Side-chain replacements in a minibinder against an archaeal Gins51 domain protein

The binder covers a surface made of helices, short strands and loops, where nonpolar side chains lie among charged ones. This surface belongs to the target, a Gins51 C-terminal domain-containing protein from Archaea.

Target sequence: MSLEDLVMILTKERDLDDLQELGDSFYDNAASYIKRLEESRNEATNYREADMLSDELKNARMVLEGIFDRRRSKIIDAALNTASGIRTDVKGLTAKEKPMFDSIVTALESGRTDVLLPILEPGREPGRAQNPSKNILGETTSKEKPIENSVIQDSNVTEDLMMVKVLKDIPRFVGVDGRHYHLSGEDVVVLPKANALVLCNKNVAIPLQNQQGKG

The starting design is a 66-residue minibinder with two helices: SNYRRRMLRRLRRERRMFKRRYEEMKRATVESYGPEEAKLYLDIYREMHELYMRVVERMIRRVKSQ

Here is the predicted structure of the unmutated complex.
């Protein structure tokens, strides 16, 4: 890794809209590069060499900050799109950046559920099951921020609920109640009966009995 | 009647946007998963989509009949 490599990466991050595929080792490699520059500067035997290494170190730090700032902007945009249900390409996301992406998506979904949905659907019960925390990959829906299904209330279709144990991760879907669900393996959730039956019929969930505490 | 027209317009917009979102989700599923898993998830999406579309269509019919 060199300063020229980092400048080229920064240029690509600035010029292209997508997250560039830097690889999961990129940030570790950058840290090692900075450490080597610091050690080489400290061990330099003449003033001119030490001064040149100090300049390279200063420029490398500045370029790395620029790379991260551009990537952060793209990650925020991707998280906003994901939370709005819009398909988002995140294949350039590194393992070190994934926790930040996931946290942003969760916060935006919670804000939408807690602030917007009660306004749009005053009769809807927001405190259901374990929807929000497993939204990892870019499920997509419209970017235009559709009304959160709040105009759709039909109690004749969703009058019964069913408790199920989810057997595997299920990509995000919209239930007959208009709610967004993102289910993970081992989750125990309460769903509209129609949706629960779909999952059970596909062998990706099993029904739980109506009584709590049955071991 | 202006209320009814606005409501129909909103419901039809939501139907259109939900259909568009569904097509995007199908594409993302094909791109994100292997053939066996993609087949399963597409089946689930199709059934979930059909359930919700019946709700939307019922609401449109109710508003039209007022």
């Amino acid at each position: 890794m060199s300063l020229e490599d980092l400048v080229m990466i920064l240029t690509k991050e600035r010029d292209l809209d997508d997250l560039q595929e830097l690889g999961d080792s990129f940030y570790d490699n950058a840290a090692s590069y900075i450490k080597r520059l610091e050690e080489s500067r400290n061990e330099a035997t003449n003033y001119r060499e030490a001064d040149m290494l100090s300049d390279e170190l200063k420029n490398a730090r500045m370029v790395l900050e620029g790379i991260f700032d551009r990537r952060r902007s793209k990650i925020i945009d991707a998280a906003l799109n994901t939370a709005s249900g819009i398909r988002t390409d995140v294949k350039g996301l590194t393992a070190k950046e994934k926790p930040m992406f996931d946290s942003i998506v969760t916060a935006l979904e919670s804000g939408r559920t807690d602030v917007l949905l009660p306004i749009l659907e005053p009769g809807r019960e927001p405190g259901r099951a374990q929807n929000p925390s497993k939204n990892i990959l870019g499920e997509t829906t419209s970017k235009e921020k559709p009304i959160e299904n709040s105009v759709i209330q039909d109690s004749n279709v969703t009058e019964d609920l069913m408790m199920v144990k989810v057997l595997k991760d299920i990509p995000r879907f919209v239930g007959v109640d208009g709610r967004h669900y993102h289910l993970s393996g081992e989750d125990v959730v309460v769903l509209p009966k129609a949706n629960a039956l779909v999952l059970c019929n596909k062998n990706v969930a099993i029904p739980l009995q109506n009584q709590q505490g049955k071991g | 009647s202006n209320y009814r027209r606005r409501m129909l317009r909103r419901l039809r917009r939501e139907r259109r946007m939900f259909k568009r979102r569904y097509e995007e989700m199908k594409r993302a599923t094909v791109e994100s998963y292997g053939p066996e898993e993609a087949k399963l998830y597409l089946d689930i999406y199709r059934e979930m989509h059909e359930l919700y579309m019946r709700v939307v269509e019922r609401m449109i019919r109710r508003v039209k009949s007022q």

Nothing here is measured: the structures are computed, and every effect on binding is a model's estimate from the predicted interface. Each round makes one or more replacements in the parent, meaning the best design so far.

1. Binder Arg21, in the first helix, only grazes target His180. What does R21T do? It is predicted to be neutral, and the parent stays. Thr21 has no steady contact with the target, which suggests that the arginine contributes little to begin with.

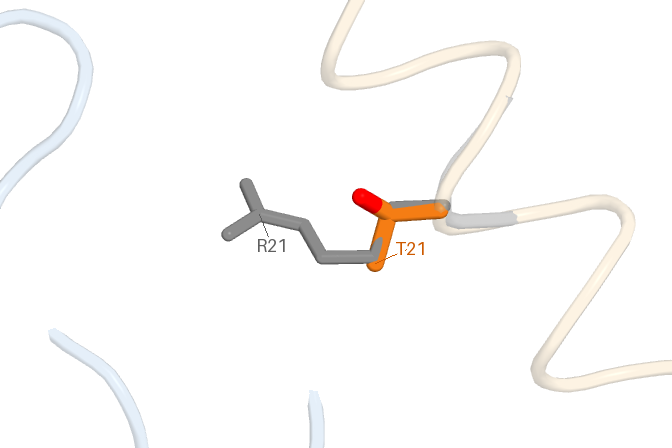
R21T, with the parent laid onto the new pose, the old side chain gray and the new one orange; target residues, blue in close-ups, are too distant to be drawn here. The close-ups each come from a single predicted structure, whose polar contacts are dashed; some don't hold up in repeat predictions, and the text doesn't count them.

2. In the binder's second helix, Tyr41 rests on target Pro171 and hydrogen-bonds to the backbone of target Asp169, while Tyr52 lies against target Ile152 and Val174. How does Y41E+Y52D fare? It underperforms the parent in silico by a wide margin and is dropped. The variant cannot be placed reliably on the target. Pressing carboxylates against nonpolar surfaces probably costs them their water with nothing in return, though the effects of the two replacements cannot be separated.

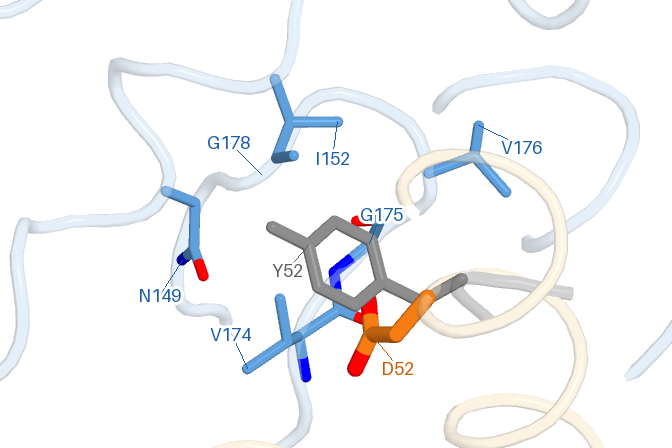
Y52D, laid onto the parent's pose, near target Ile152, Val174 and Val176.

3. Binder Arg21 grazes target His180, and Met59, in the second helix, just reaches target Val151, Ile152 and Asp154. What follows from R21E+M59D? The pair is expected to enhance affinity, and the variant becomes the parent. Glu21 hydrogen-bonds to target His180, and Asp59 forms a salt bridge with target Arg87. The binder also shifts, bringing its Tyr3, Glu14 and Arg62 to target Asp77, Arg87 and Ile86, respectively. Trading marginal contacts for matched polar partners plausibly helps, but neither replacement can be credited alone.

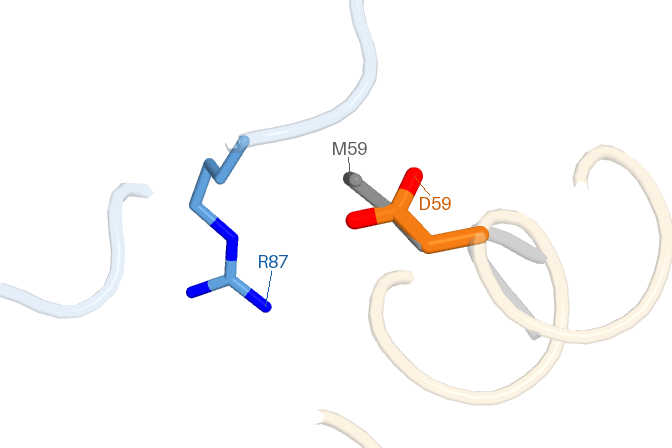
M59D beside target Arg87, with the parent laid onto the new pose.

4. Binder Arg58, in the second helix, makes only glancing contact with target Asp154. Does R58S matter? It is predicted to be deleterious and is not kept. Ser58 has no steady partner, the pose moves, and the contacts just gained by binder Tyr3, Glu14 and Arg62 disappear. The arginine may help orient the binder through attraction to the aspartate, although so light a contact does not fully explain the result.

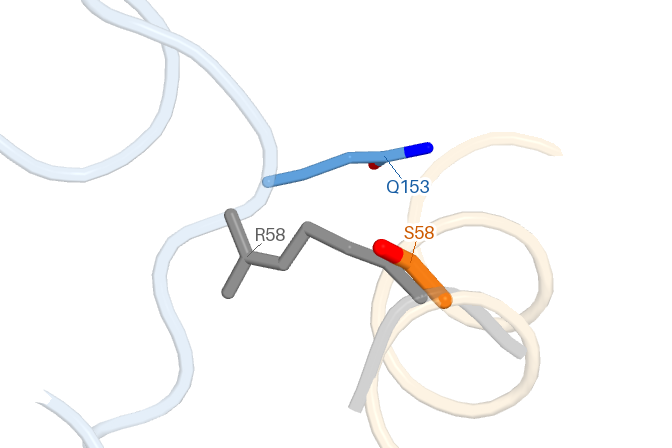
R58S near target Gln153, with the parent laid onto the new pose.

5. Binder Arg58 brushes target Asp154, and Arg62, one turn along, leans on target Ile86. What comes of R58D+R62S? The variant underperforms in silico, so the parent stands. Neither new residue holds a target contact, and in the shifted pose binder Tyr3 and Glu14 lose target Asp77 and Arg87. The resemblance to round 4 suggests that removing Arg58 could account for part of the loss.

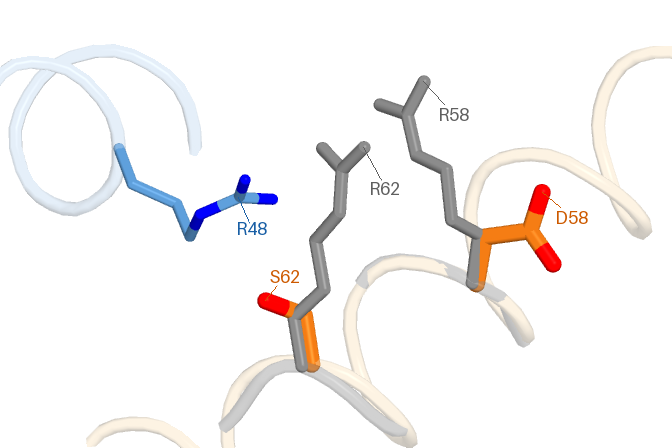
R58D+R62S with target Arg48, the parent laid onto the new pose.

6. In the second helix, binder Asp43 just reaches target Lys202, while Glu47 forms a salt bridge with that lysine and lies against target Val198. What is the effect of D43E+E47Q? Affinity is expected to stay about the same, and the parent is retained. Gln47 keeps the valine contact but loses the salt bridge, while the longer Glu43 settles against the lysine. A gain may offset a loss, or both may be small.

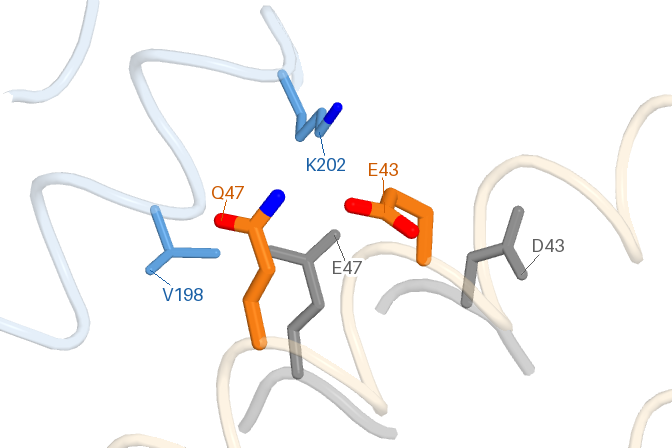
D43E+E47Q beside target Val198 and Lys202.

7. Binder Ala28, in the first helix, has no steady partner, while Tyr41 touches target Pro171 and hydrogen-bonds to the backbone of target Asp169. How does A28E+Y41F compare? It outperforms the parent in silico and takes its place. Phe41 gives up the hydrogen bond but stays on the proline, and Glu28 makes no steady contact. Elsewhere, binder Tyr3 gains a hydrogen bond to the backbone of target Asp89, and binder Leu40 meets target Val204. The hydroxyl at position 41 appears dispensable, though the gain could come from either replacement.

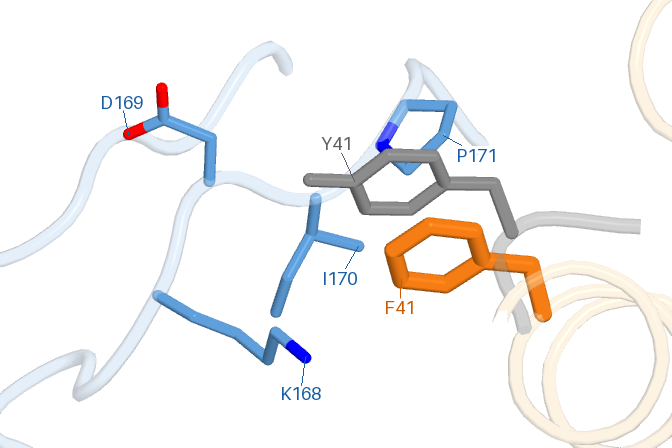
Y41F beside target Lys168, Asp169, Ile170 and Pro171.

8. Ser1, at the binder's tip, grazes target Asp77, and Arg54, in its second helix, has no steady target contact. What does S1K+R54N bring? It is expected to reduce affinity and is set aside. Neither new side chain engages the target. Binder Asn2 loses target Asp17, and binder Tyr3 loses target Ala78 and Asp89. Serine often caps the start of a helix, so replacing it may unsettle these neighbours, but a role for R54N cannot be excluded.

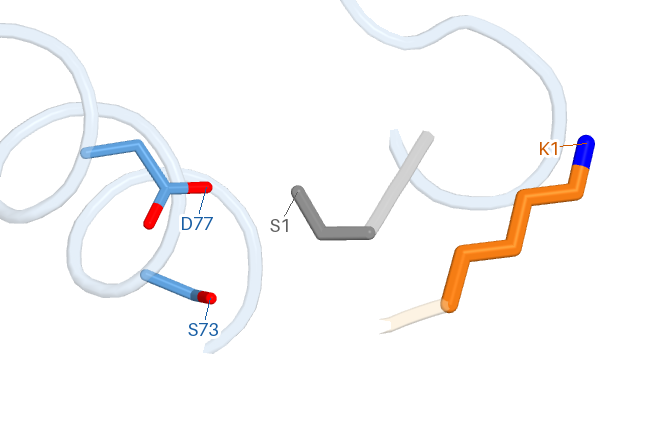
S1K near target Ser73 and Asp77.

9. Binder Ile44, in the second helix, sits against target Lys202 and Val204. What happens with I44A? The replacement is predicted to be strongly deleterious, and the parent keeps its isoleucine. Ala44 still touches the lysine but no longer reaches the valine. Contacts rearrange elsewhere, with binder Leu40 meeting target Lys202 and binder Tyr3 changing partners. A methyl group probably leaves unfilled a nonpolar space that isoleucine occupies.

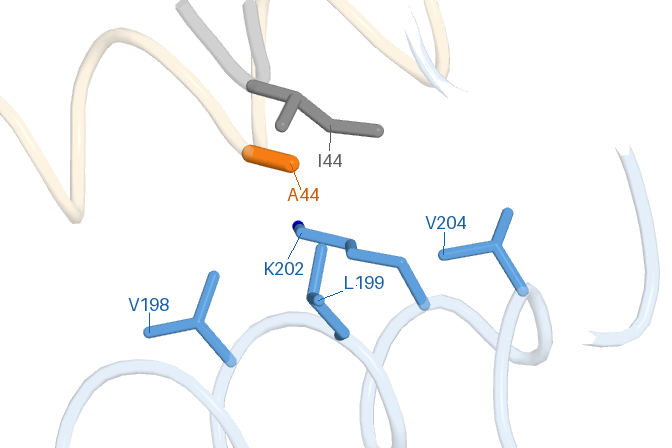
I44A among target Val198, Leu199, Lys202 and Val204.

10. Binder Met25, in the first helix, lies along target Arg172, while Arg62 touches target Ile86 and hydrogen-bonds to the backbone of target Ser84. Where does M25I+R62E lead? In silico it greatly underperforms the parent, which remains in place. Ile25 still touches target Arg172, but Glu62 has no steady partner, the pose shifts, and binder Asn2 and Tyr3 lose contacts. Glutamate cannot donate a hydrogen bond to a backbone carbonyl as arginine can, which may contribute, though R62E is not tested alone.

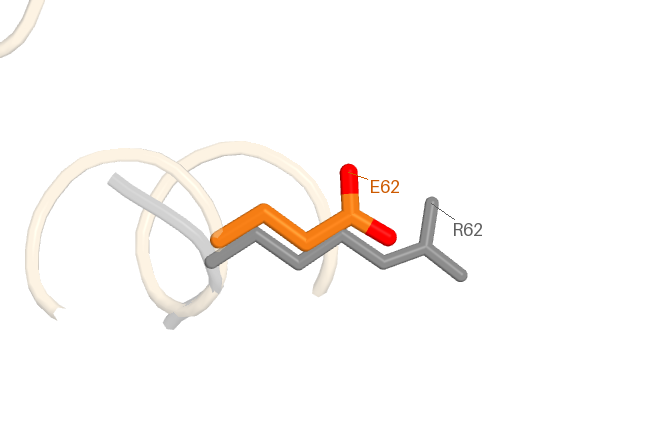
R62E, with the parent laid onto the new pose and no target residue near enough to draw.

11. Binder Tyr52 now rests on target Val174 and Gly178. What does Y52L change? It is predicted to be beneficial and is carried forward. Leu52 contacts target Val174 and Val176, while binder Asn2, Tyr3 and Phe18 each lose a contact elsewhere. Since this replacement is made alone, the gain belongs to it. A compact aliphatic side chain likely fits the two valines better than a broad ring with a polar tip.

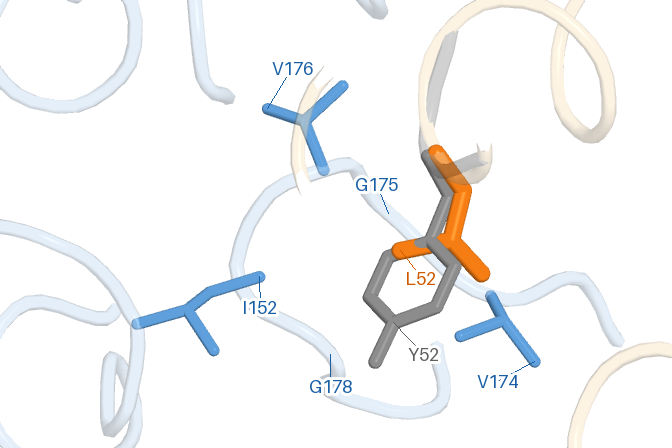
Y52L near target Val174, Val176 and Gly178, with the parent laid onto the new pose.

12. Tyr33, in the loop between the binder's helices, lies against target Pro171. How does Y33V turn out? It is expected to reduce affinity, so the tyrosine stays. Val33 makes no steady target contact. Aromatic rings stack well on proline, and valine is probably too short to reach it from the loop.

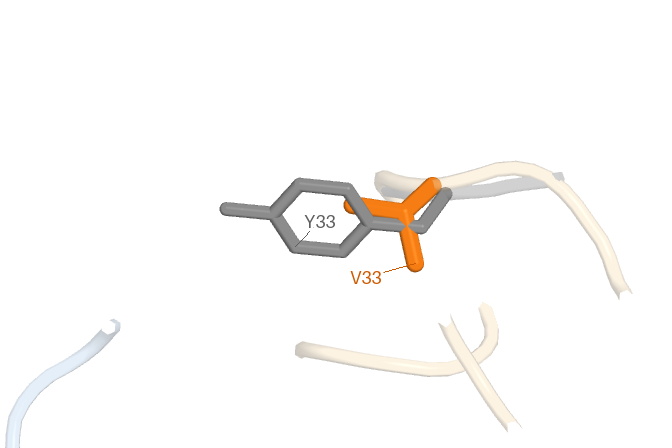
Y33V, with the parent laid onto the new pose and no target residue near enough to draw.

13. In the first helix, binder Arg10 has no steady partner, and Glu21 hydrogen-bonds to target His180. What results from R10W+E21S? The variant underperforms in silico and is discarded. In a shifted pose, Trp10 lies on target Leu10 and Met62, while Ser21 only skims target Arg172, Val174 and His180. The new nonpolar contact may not repay the lost hydrogen bond, or it may itself draw the binder into a poorer position.

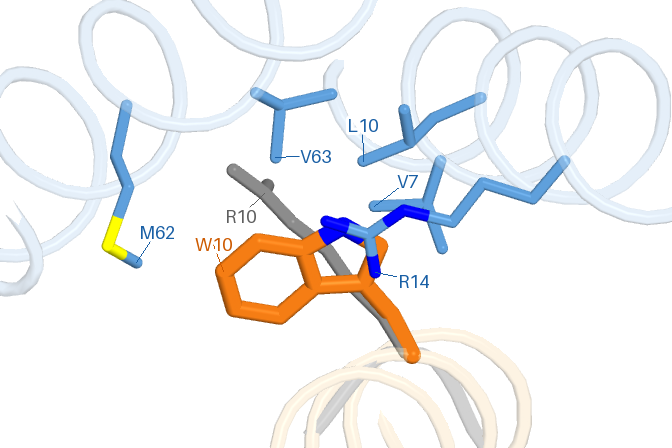
R10W near target Leu10, Arg14 and Met62, with the parent laid onto the new pose.

14. In the current parent, Met25 rests on target Phe173, and Arg62 only brushes target Ser155. How does M25I+R62E behave in this setting? The pair is predicted to be deleterious again, though less so than in round 10, and is not kept. Ile25 touches target Arg172 instead, Glu62 finds no steady partner, and the pose moves. The milder penalty may reflect Arg62 having less to lose here.

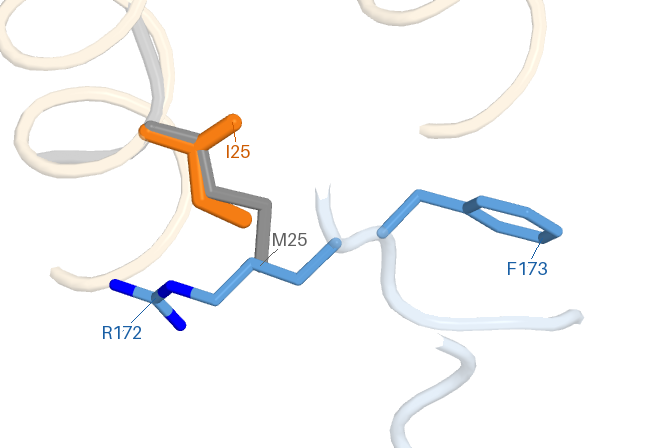
M25I beside target Arg172 and Phe173, with the parent laid onto the new pose.

15. Binder Thr29, late in the first helix, has no steady target contact, while Tyr45, in the second, covers target Pro171 and Phe173. What does T29I+Y45V do? It is expected to enhance affinity, and both replacements enter the parent. Ile29 reaches target Pro171, Val45 only grazes target Arg172, and binder Glu24 gains a salt bridge with that arginine. Isoleucine may take over the proline contact while the smaller valine makes room for the arginine, but their separate contributions are unknown.

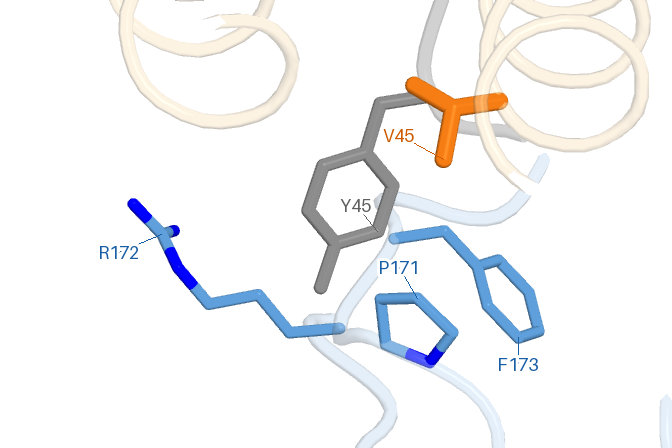
Y45V beside target Pro171, Arg172 and Phe173.

16. Binder Ile44 sits against target Lys202 and Val204, and Asp59 now touches target Ile86. How does I44R+D59V fare? It underperforms heavily in silico, leaving the parent unchanged. No reliable pose emerges, so new contacts cannot be assigned. A long, positive side chain at a largely nonpolar site beside a lysine is a plausible cause, in keeping with the sensitivity of position 44 in round 9, though D59V may contribute.

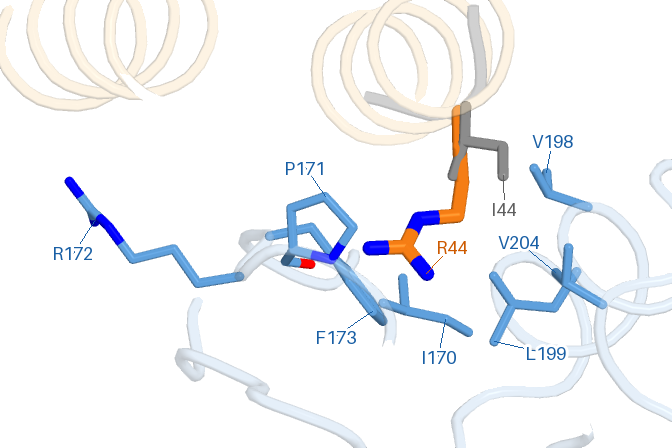
I44R, laid onto the parent's pose, among target Phe173, Val198, Leu199 and Val204.

The best design overall comes from round 15 and far outperforms the start in silico. It carries R21E+A28E+T29I+Y41F+Y45V+Y52L+M59D, and its interface is predicted with confidence.

Final sequence: SNYRRRMLRRLRRERRMFKREYEEMKREIVESYGPEEAKLFLDIVREMHELLMRVVERDIRRVKSQ

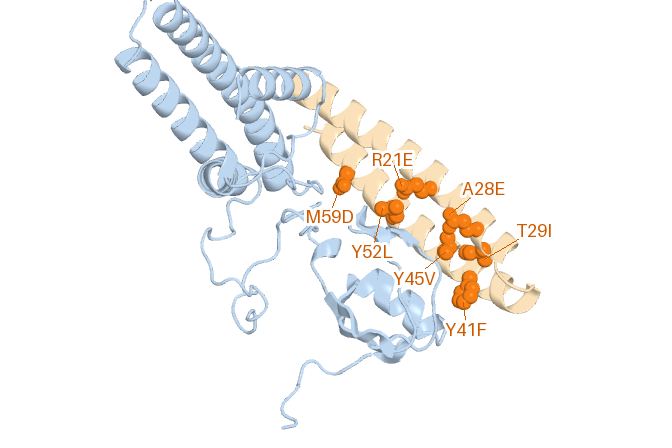
The final complex, with the target pale blue, the binder pale orange and the side chains that differ from the start as orange spheres.

The predictions favor a nonpolar core along the binder's second helix. Position 44 needs a bulky aliphatic side chain against target Lys202 and Val204, and position 52 does better with leucine than tyrosine on target Val174 and Val176. Binder Met48, Leu51 and Val55 complete this face in the model, although no round tests them. Around target Pro171, the favored arrangement is binder Ile29 with aromatic rings at positions 33 and 41.

Matched polar partners line the rim. In the best design, binder Glu21 pairs with target His180, Glu14 with target Arg87, Glu24 and Glu28 with target Arg172, and Asp43 and Glu47 with target Lys202. Most of these pairs are not tested singly, and the salt bridge at binder position 47 appears expendable when D43E accompanies its loss.

The predictions argue against shrinking binder Ile44 or Tyr33 and against removing Arg58, despite its sparse contacts. On the weaker evidence of paired replacements, they also favor keeping binder Ser1, Met25 and Arg62, and avoiding charged side chains at positions 41, 44 and 52.